Biochemist: The target is a Transposase IS200-like domain-containing protein from Clostridia.

Target sequence: MDLPKRKSMRLPNYNYGSNSAYFLTICTKNKACTLADITPQGHVLTSAGKIADKYICSISTAYPCVSVDKYVIMPNHIHIILSVSSESGVPGSSRPTETVPKIVAAFKRFTNKDTAQKLWQDGYYDHIIRDENDYLIRWNYIDTNPARWHDDDYYSPPH

Starting minibinder: MSLVEIERELKRLADELEARYGIRFSISVSRNEFGNIRVEIIFYDEDGEPVSRSQIFGAKPDLEILRARLRLYARIYARLRAAR

Computed backbone of the complex, before any changes:
């Protein structure tokens, strides 16, 4: 006989369902490992990786409706979870599908300017996070990505 | 609302969430060179090792948004820990 399931408790009515979350992947040109080094000694950002970190941290200044919930800077790519607040019922407001491309474009432009090089592959991957289970999977993926670097689809041996 | 008051409120909520879920985490508040506030959350395992990090960034933090995100992050971590 199974024990009775306890009802899940919902937190107070903060509008979790009105936020859209996105899992982004932004890759360097030719998968060049220019952003970070992952060695037995640790996960260390290069100067280009530190510039990328700087501009990830500034996204919410440029886009107050956006939060960076979690991210990782890998040697040749970046994963980011963005949360975007929707402004339902407001004419002319930017939709999340319009805001995310602008964020990525600005990020690429500023990082290219500060590094004086063309860092990034054209385009990016985005995945709309559908529910909390999907969010949990992406959260755990980011946490485990450095330890799994050698098994990563993006893996390239250091030069 | 001041950064000190925000930090105090977040730490009060963190104490409640640690008790609720039986988890351990720390909150630190810093300011980057753009003047953005970074609320960094580090989760610990039972041996005291840091095993997960998340952040909340904001140019002008809204306490209700910060509280909602902290509740979400704590719940996600608690679920991942229970699934191991």
């Amino acid at each position: 006989m199974d024990l009775p399931k306890r009802k899940s408790m919902r937190l107070p009515n903060y509008n979790y369902g009105s936020n859209s979350a996105y899992f982004l992947t932004i890759c360097t040109k030719n998968k060049a490992c220019t952003l970070a080094d992952i060695t037995p000694q640790g996960h260390v950002l290069t100067s280009a990786g530190k510039i990328a970190d700087k501009y990830i941290c500034s996204i919410s200044t440029a886009y107050p409706c956006v939060s960076v919930d979690k991210y990782v800077i890998m040697p040749n790519h970046i994963h980011i979870i963005l949360s975007v607040s929707s402004e339902s019922g407001v004419p002319g407001s930017s939709r999340p599908t319009e805001t995310v491309p602008k964020i990525v474009a600005a990020f690429k432009r500023f990082t290219n300017k500060d590094t004086a090089q063309k860092l990034w592959q054209d385009g990016y991957y985005d995945h709309i996070i559908r529910d909390e289970n999907d969010y949990l999977i992406r959260w755990n993926y980011i946490d485990t990505n450095p330890a799994r670097w050698h098994d990563d689809d993006y893996y390239s041996p250091p030069h | 609302m001041s950064l000190v008051e925000i930090e105090r409120e977040l730490k009060r909520l963190a104490d409640e969430l640690e008790a609720r879920y039986g988890i351990r985490f720390s909150i630190s508040v810093s300011r980057n060179e753009f003047g953005n506030i970074r609320v960094e959350i580090i989760f610990y395992d039972e041996d005291g090792e840091p095993v997960s990090r998340s952040q909340i960034f904001g140019a002008k933090p809204d306490l209700e948004i910060l509280r909602a995100r902290l509740r979400l992050y704590a719940r996600i971590y608690a679920r991942l820990r229970a699934a191991r």

Structural biologist: Every structure and effect here is computed, with no binding measurements behind it.

Biochemist: What does p.Arg69Ser/p.Arg79Ser do to the binder?

Structural biologist: Both arginines sit on its second helix. Arg69 forms a salt bridge with target Asp69, while Arg79 pairs with target Glu132 and touches Asn133 and Leu136. The variant is expected to reduce affinity. The binder docks differently, with Ser69 against target Tyr125 and Tyr154, probably because serine cannot replace those charged anchors.

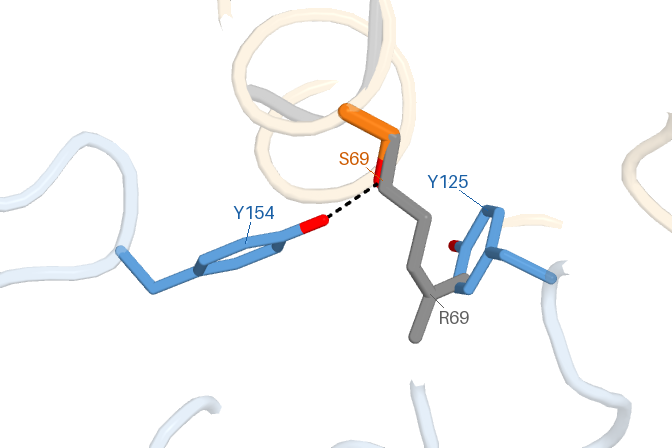
Close-up of p.Arg69Ser near target Tyr125 and Tyr154 (blue), with the old side chain (gray) overlaid on the new (orange). Here and below, any dashes link polar atoms that lie close in one sampled model; only those that persist from model to model count as bonds in the text.

Biochemist: And p.Ser54Asp/p.Arg75Lys?

Structural biologist: Ser54, on the third strand, rests against target Trp139; helical Arg75 pairs with target Glu132. A large drop in affinity is predicted, and no reliable placement emerges. Aspartate may be repelled by target Asp69, though the shorter lysine could also contribute.

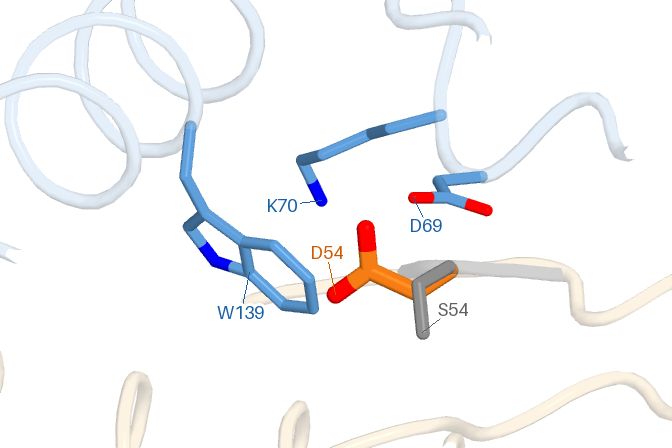
The p.Ser54Asp site with target Asp69, Lys70 and Trp139.

Biochemist: How about p.Arg53Glu/p.Leu72Tyr?

Structural biologist: Arg53's backbone hydrogen-bonds to target Lys70, and helical Leu72 lies against target Tyr16 and Tyr135. These mutations are expected to reduce affinity sharply. Without a dependable complex, I can only suggest that tyrosine is too bulky or the charge reversal unfavorable.

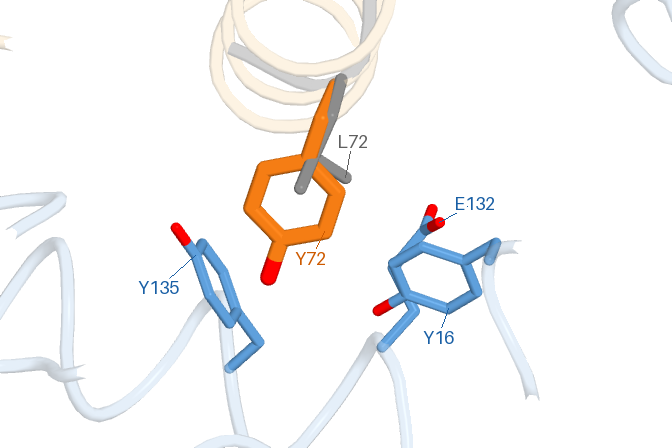
Target Tyr16, Glu132 and Tyr135 around p.Leu72Tyr.

Biochemist: What happens with p.Ile56Met/p.Leu72Ala?

Structural biologist: Besides Leu72, this replaces a strand residue that only grazes target Ser67 and Val68. Predicted affinity falls. Met56 finds no stable partner, Ala72 keeps target Tyr16 but loses Tyr135, and binder Arg69's salt bridge disappears. Alanine probably underfills the space.

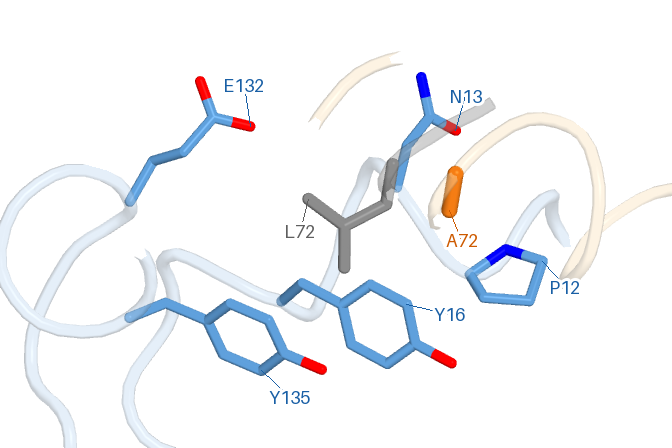
Target Tyr16 and Tyr135 beside p.Leu72Ala.

Biochemist: And p.Ala59Trp/p.Arg71Tyr?

Structural biologist: Ala59, in a loop, brushes target Ser60; helical Arg71 has no lasting target contact. Affinity is expected to stay about the same. Trp59 reaches target Thr61 while Tyr71 stays uninvolved, suggesting that extra bulk at the periphery adds little.

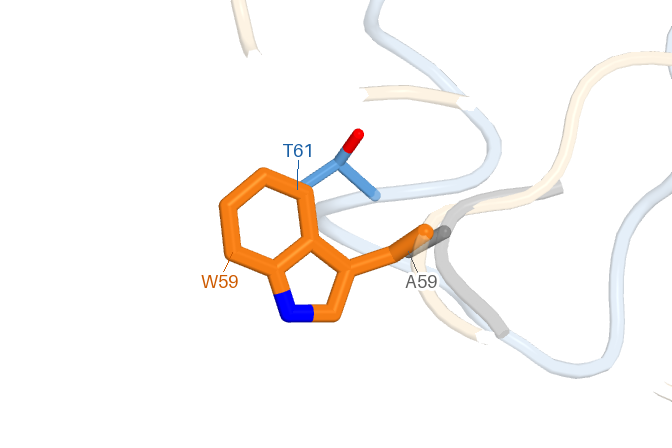
The p.Ala59Trp site with target Thr61.

Biochemist: What about p.Tyr73Lys/p.Arg79Tyr?

Structural biologist: Helical Tyr73 hydrogen-bonds to target Asp69 and leans on Trp139, while Arg79 holds target Glu132. The pair is expected to reduce affinity. The binder shifts: Lys73 bonds to target Asp69's backbone, and Tyr79 meets target Arg6, Met9 and Leu136. These contacts apparently cannot offset losing the salt bridges from binder positions 69 and 79.

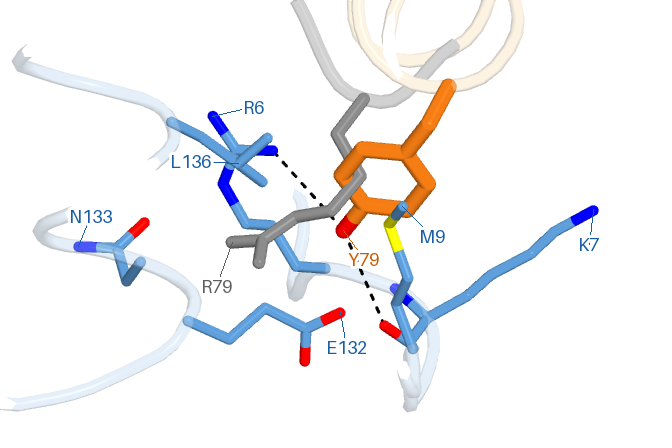
Target Arg6, Met9, Glu132 and Leu136 around p.Arg79Tyr.

Biochemist: How does p.Ser54Arg/p.Gln55Phe fare?

Structural biologist: Ser54 touches target Trp139; Gln55 pairs backbone to backbone with target Asp69 and contacts Tyr71. Much weaker binding is predicted, with no trustworthy pose. Larger side chains may crowd the pairing of the strands.

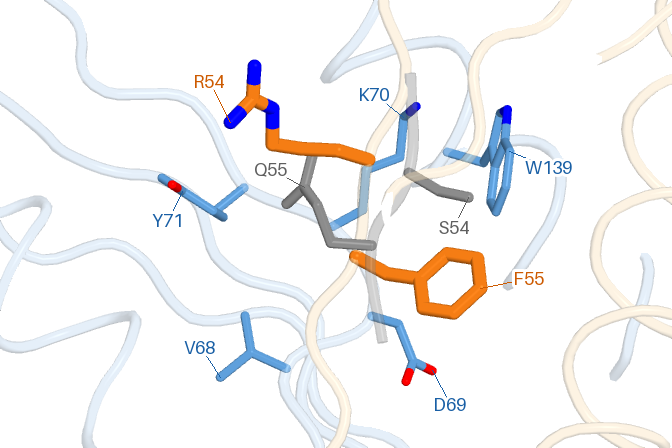
Target Asp69, Tyr71 and Trp139 beside p.Ser54Arg/p.Gln55Phe.

Biochemist: And p.Phe43Ile/p.Leu72Asp?

Structural biologist: Phe43, on the second strand, meets target Trp139, and Leu72 touches the target's two tyrosines. This is expected to reduce affinity greatly, leaving the docking uncertain. Losing an aromatic partner could hurt, as could putting an acid near target Glu132.

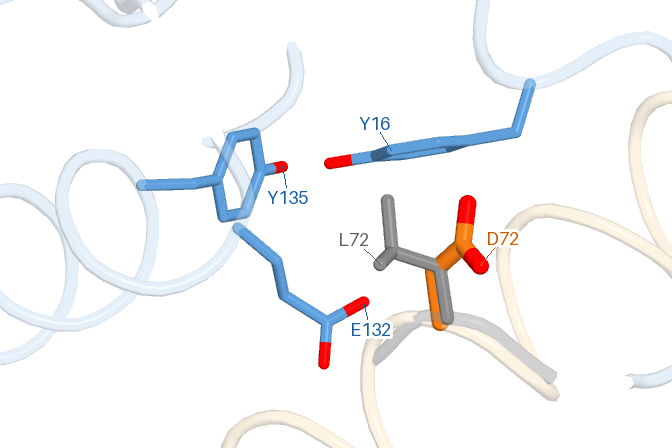
The p.Leu72Asp site with target Tyr16, Glu132 and Tyr135.

Biochemist: What does p.Phe43Leu/p.Leu72Gln give?

Structural biologist: It alters those same aromatic contacts. Predicted affinity drops steeply, again without a convincing complex. Glutamine is neutral, so lost hydrophobic packing may explain both variants better than charge alone.

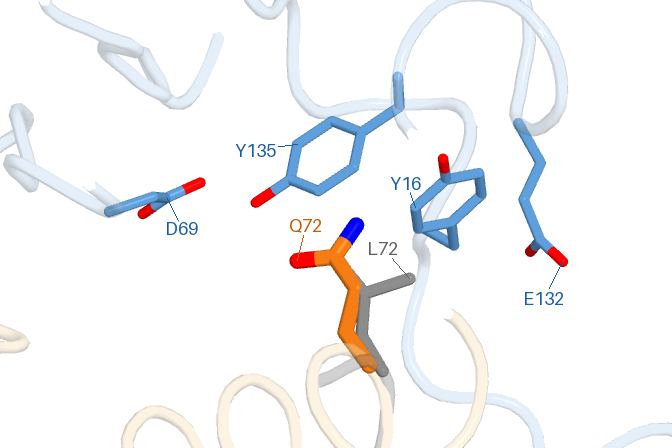
Target Tyr16, Glu132 and Tyr135 around p.Leu72Gln.

Biochemist: How about p.Glu33Trp/p.Arg69Leu?

Structural biologist: Loop residue Glu33 has no regular target partner, whereas Arg69 pairs with target Asp69. A large loss of affinity is expected, and the placement is unreliable. Leucine cannot form that salt bridge, a plausible cause, although tryptophan's role is unresolved.

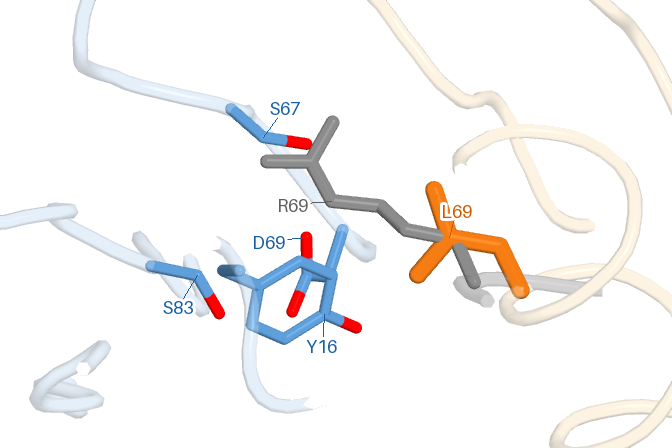
The p.Arg69Leu site with target Ser67 and Asp69.

Biochemist: And p.Gln55Glu/p.Leu80Phe?

Structural biologist: Gln55 runs alongside target Asp69, and helical Leu80 nestles against target Leu136, Trp139 and Asn140. The mutations are expected to reduce affinity substantially. No credible pose results; glutamate might repel the aspartate, or phenylalanine overfill leucine's place.

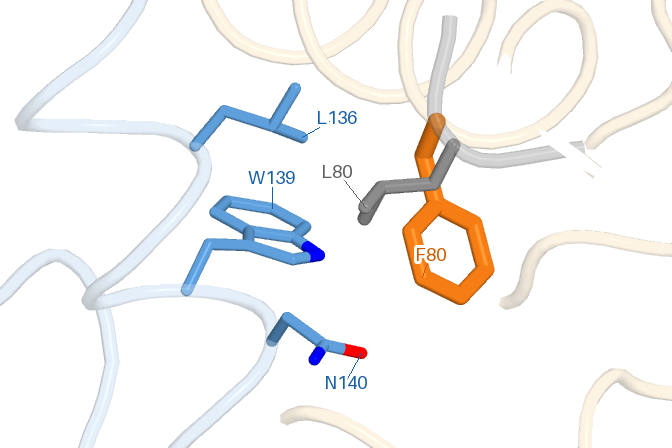
Target Leu136, Trp139 and Asn140 around p.Leu80Phe.

Biochemist: What about p.Ala68Gly/p.Arg69Lys?

Structural biologist: Helical Ala68 makes no persistent target contact, next to Arg69's bridge with target Asp69. This variant is expected to enhance affinity greatly and becomes the working design. Lys69 keeps the bridge and adds a hydrogen bond to target Ser67. Elsewhere, binder Asn32 gains one to target Cys57's backbone, while binder Ser52 and Ser54 leave target Trp139. The shorter cation may fit better, but glycine could share the credit.

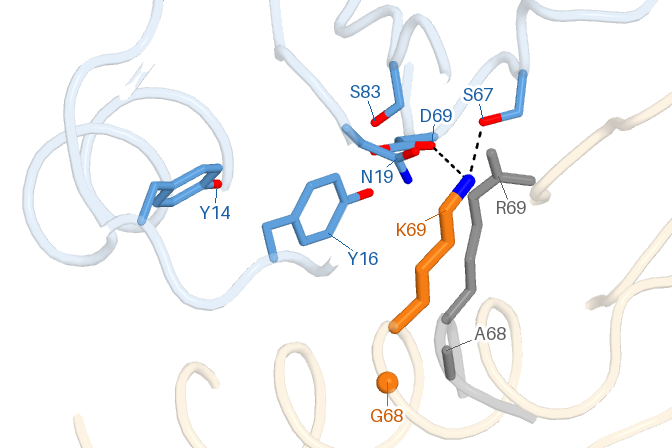
Target Ser67 and Asp69 near p.Ala68Gly/p.Arg69Lys.

Biochemist: On that background, what does p.Phe43Leu/p.Leu72Ser do?

Structural biologist: Phe43 still meets target Trp139, and Leu72 now lies against target Glu132 and Tyr135. Binding is predicted to be far weaker than the working design's, with no well-defined complex. Reduced hydrophobic packing is again the likely reason.

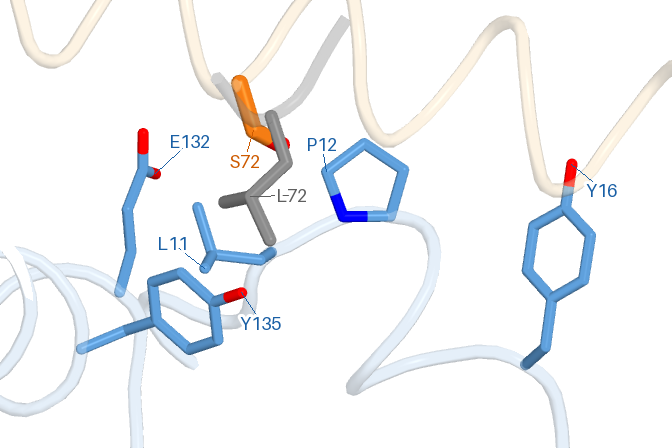
The p.Leu72Ser site with target Tyr16, Glu132 and Tyr135.

Biochemist: And p.Asn32Val/p.Gln55Ile?

Structural biologist: Asn32, on the first strand, hydrogen-bonds to target Cys57's backbone, and Gln55 now bonds to target Tyr71. Together the mutations are expected to reduce affinity. Val32 loses contact and Ile55 merely skims the target strand, presumably because neither side chain can hydrogen-bond.

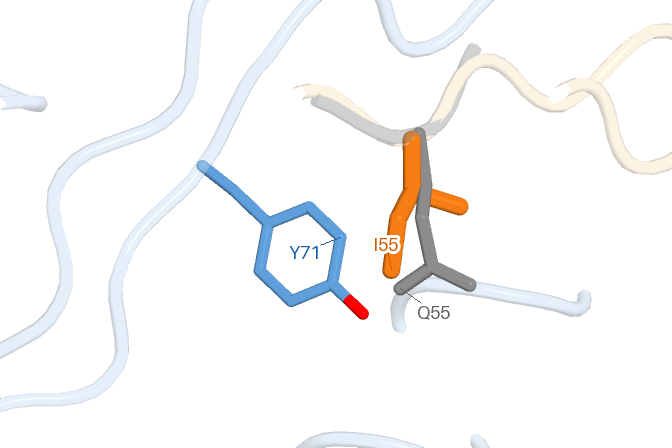
Target Tyr71 beside p.Gln55Ile.

Biochemist: How does p.Arg53Gly/p.Phe57His fare?

Structural biologist: Both are on the third strand. Arg53's backbone bonds to target Lys70; Phe57 touches target Cys57, Val68 and Tyr71, with backbone bonds to Ser60 and Val68. The pair is expected to enhance affinity, so it joins the working design. Those backbone bonds survive, His57 still touches target Cys57, and binder Ser52 and Ser54 regain target Trp139. Smaller residues may let the strand settle, though their contributions cannot be separated.

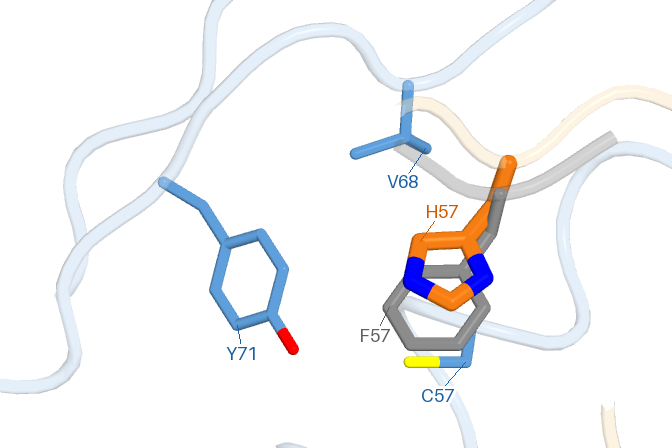
Target Cys57, Val68 and Tyr71 around p.Phe57His.

Biochemist: What about p.Asn36Met/p.Ile56Val?

Structural biologist: Asn36, on the second strand, hydrogen-bonds to target Thr61, while Ile56 lightly touches the target strand. Expected affinity falls far below the working design's. Met36 only rests against Thr61, and Val56 loses contact. The missing hydrogen bond may matter, but the contacts hardly explain so large a drop.

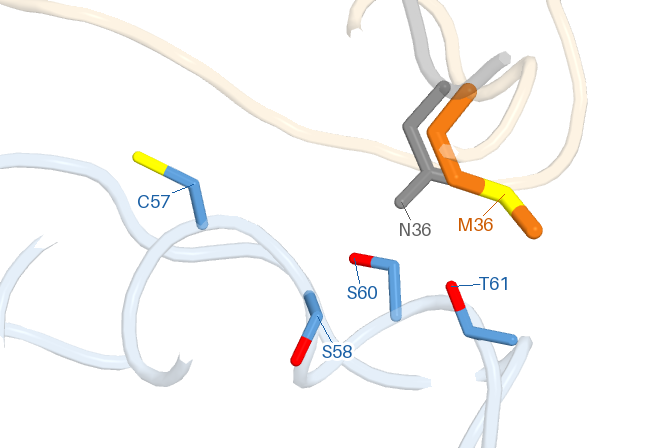
The p.Asn36Met site with target Ser60 and Thr61.

Biochemist: Which design comes out best?

Structural biologist: The one carrying p.Arg53Gly/p.Phe57His/p.Ala68Gly/p.Arg69Lys. Its interface is confidently modelled, and its predicted affinity is far above the starting design's.

Final sequence: MSLVEIERELKRLADELEARYGIRFSISVSRNEFGNIRVEIIFYDEDGEPVSGSQIHGAKPDLEILRGKLRLYARIYARLRAAR

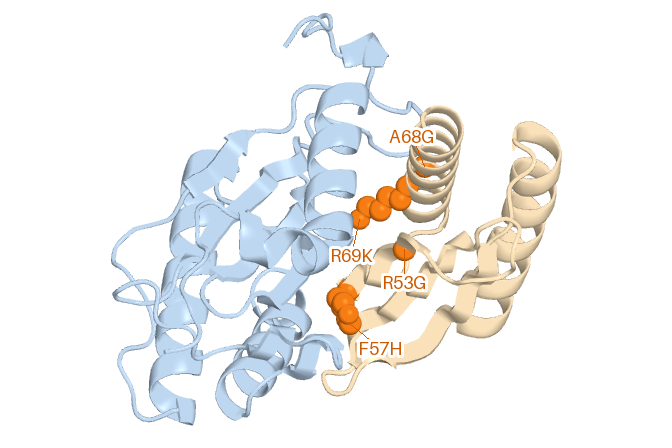
The final complex, with the target pale blue, the binder pale orange and mutated side chains as orange spheres.

Biochemist: So what does this target want from a binder?

Structural biologist: The predictions favor a strand running along target Val68 to Lys70, held by backbone bonds, and a helix covering target Tyr135, Leu136 and Trp139. For packing, they favor the binder's Phe43, Leu72, Tyr73, Ile76 and Leu80. Positive charges suit the target's acids: binder Lys69 facing Asp69, and binder Arg75 and Arg79 facing Glu132. Binder Asn32, Asn36 and Ser52 supply hydrogen bonds, and Gly53, Ser54 and His57 suit the strand.

They disfavor removing those positive charges, putting acidic or bulky replacements at binder positions 54 and 55, exchanging the asparagines for hydrophobic residues, and replacing Leu72. Because the mutations came in pairs, each single-position preference remains an inference.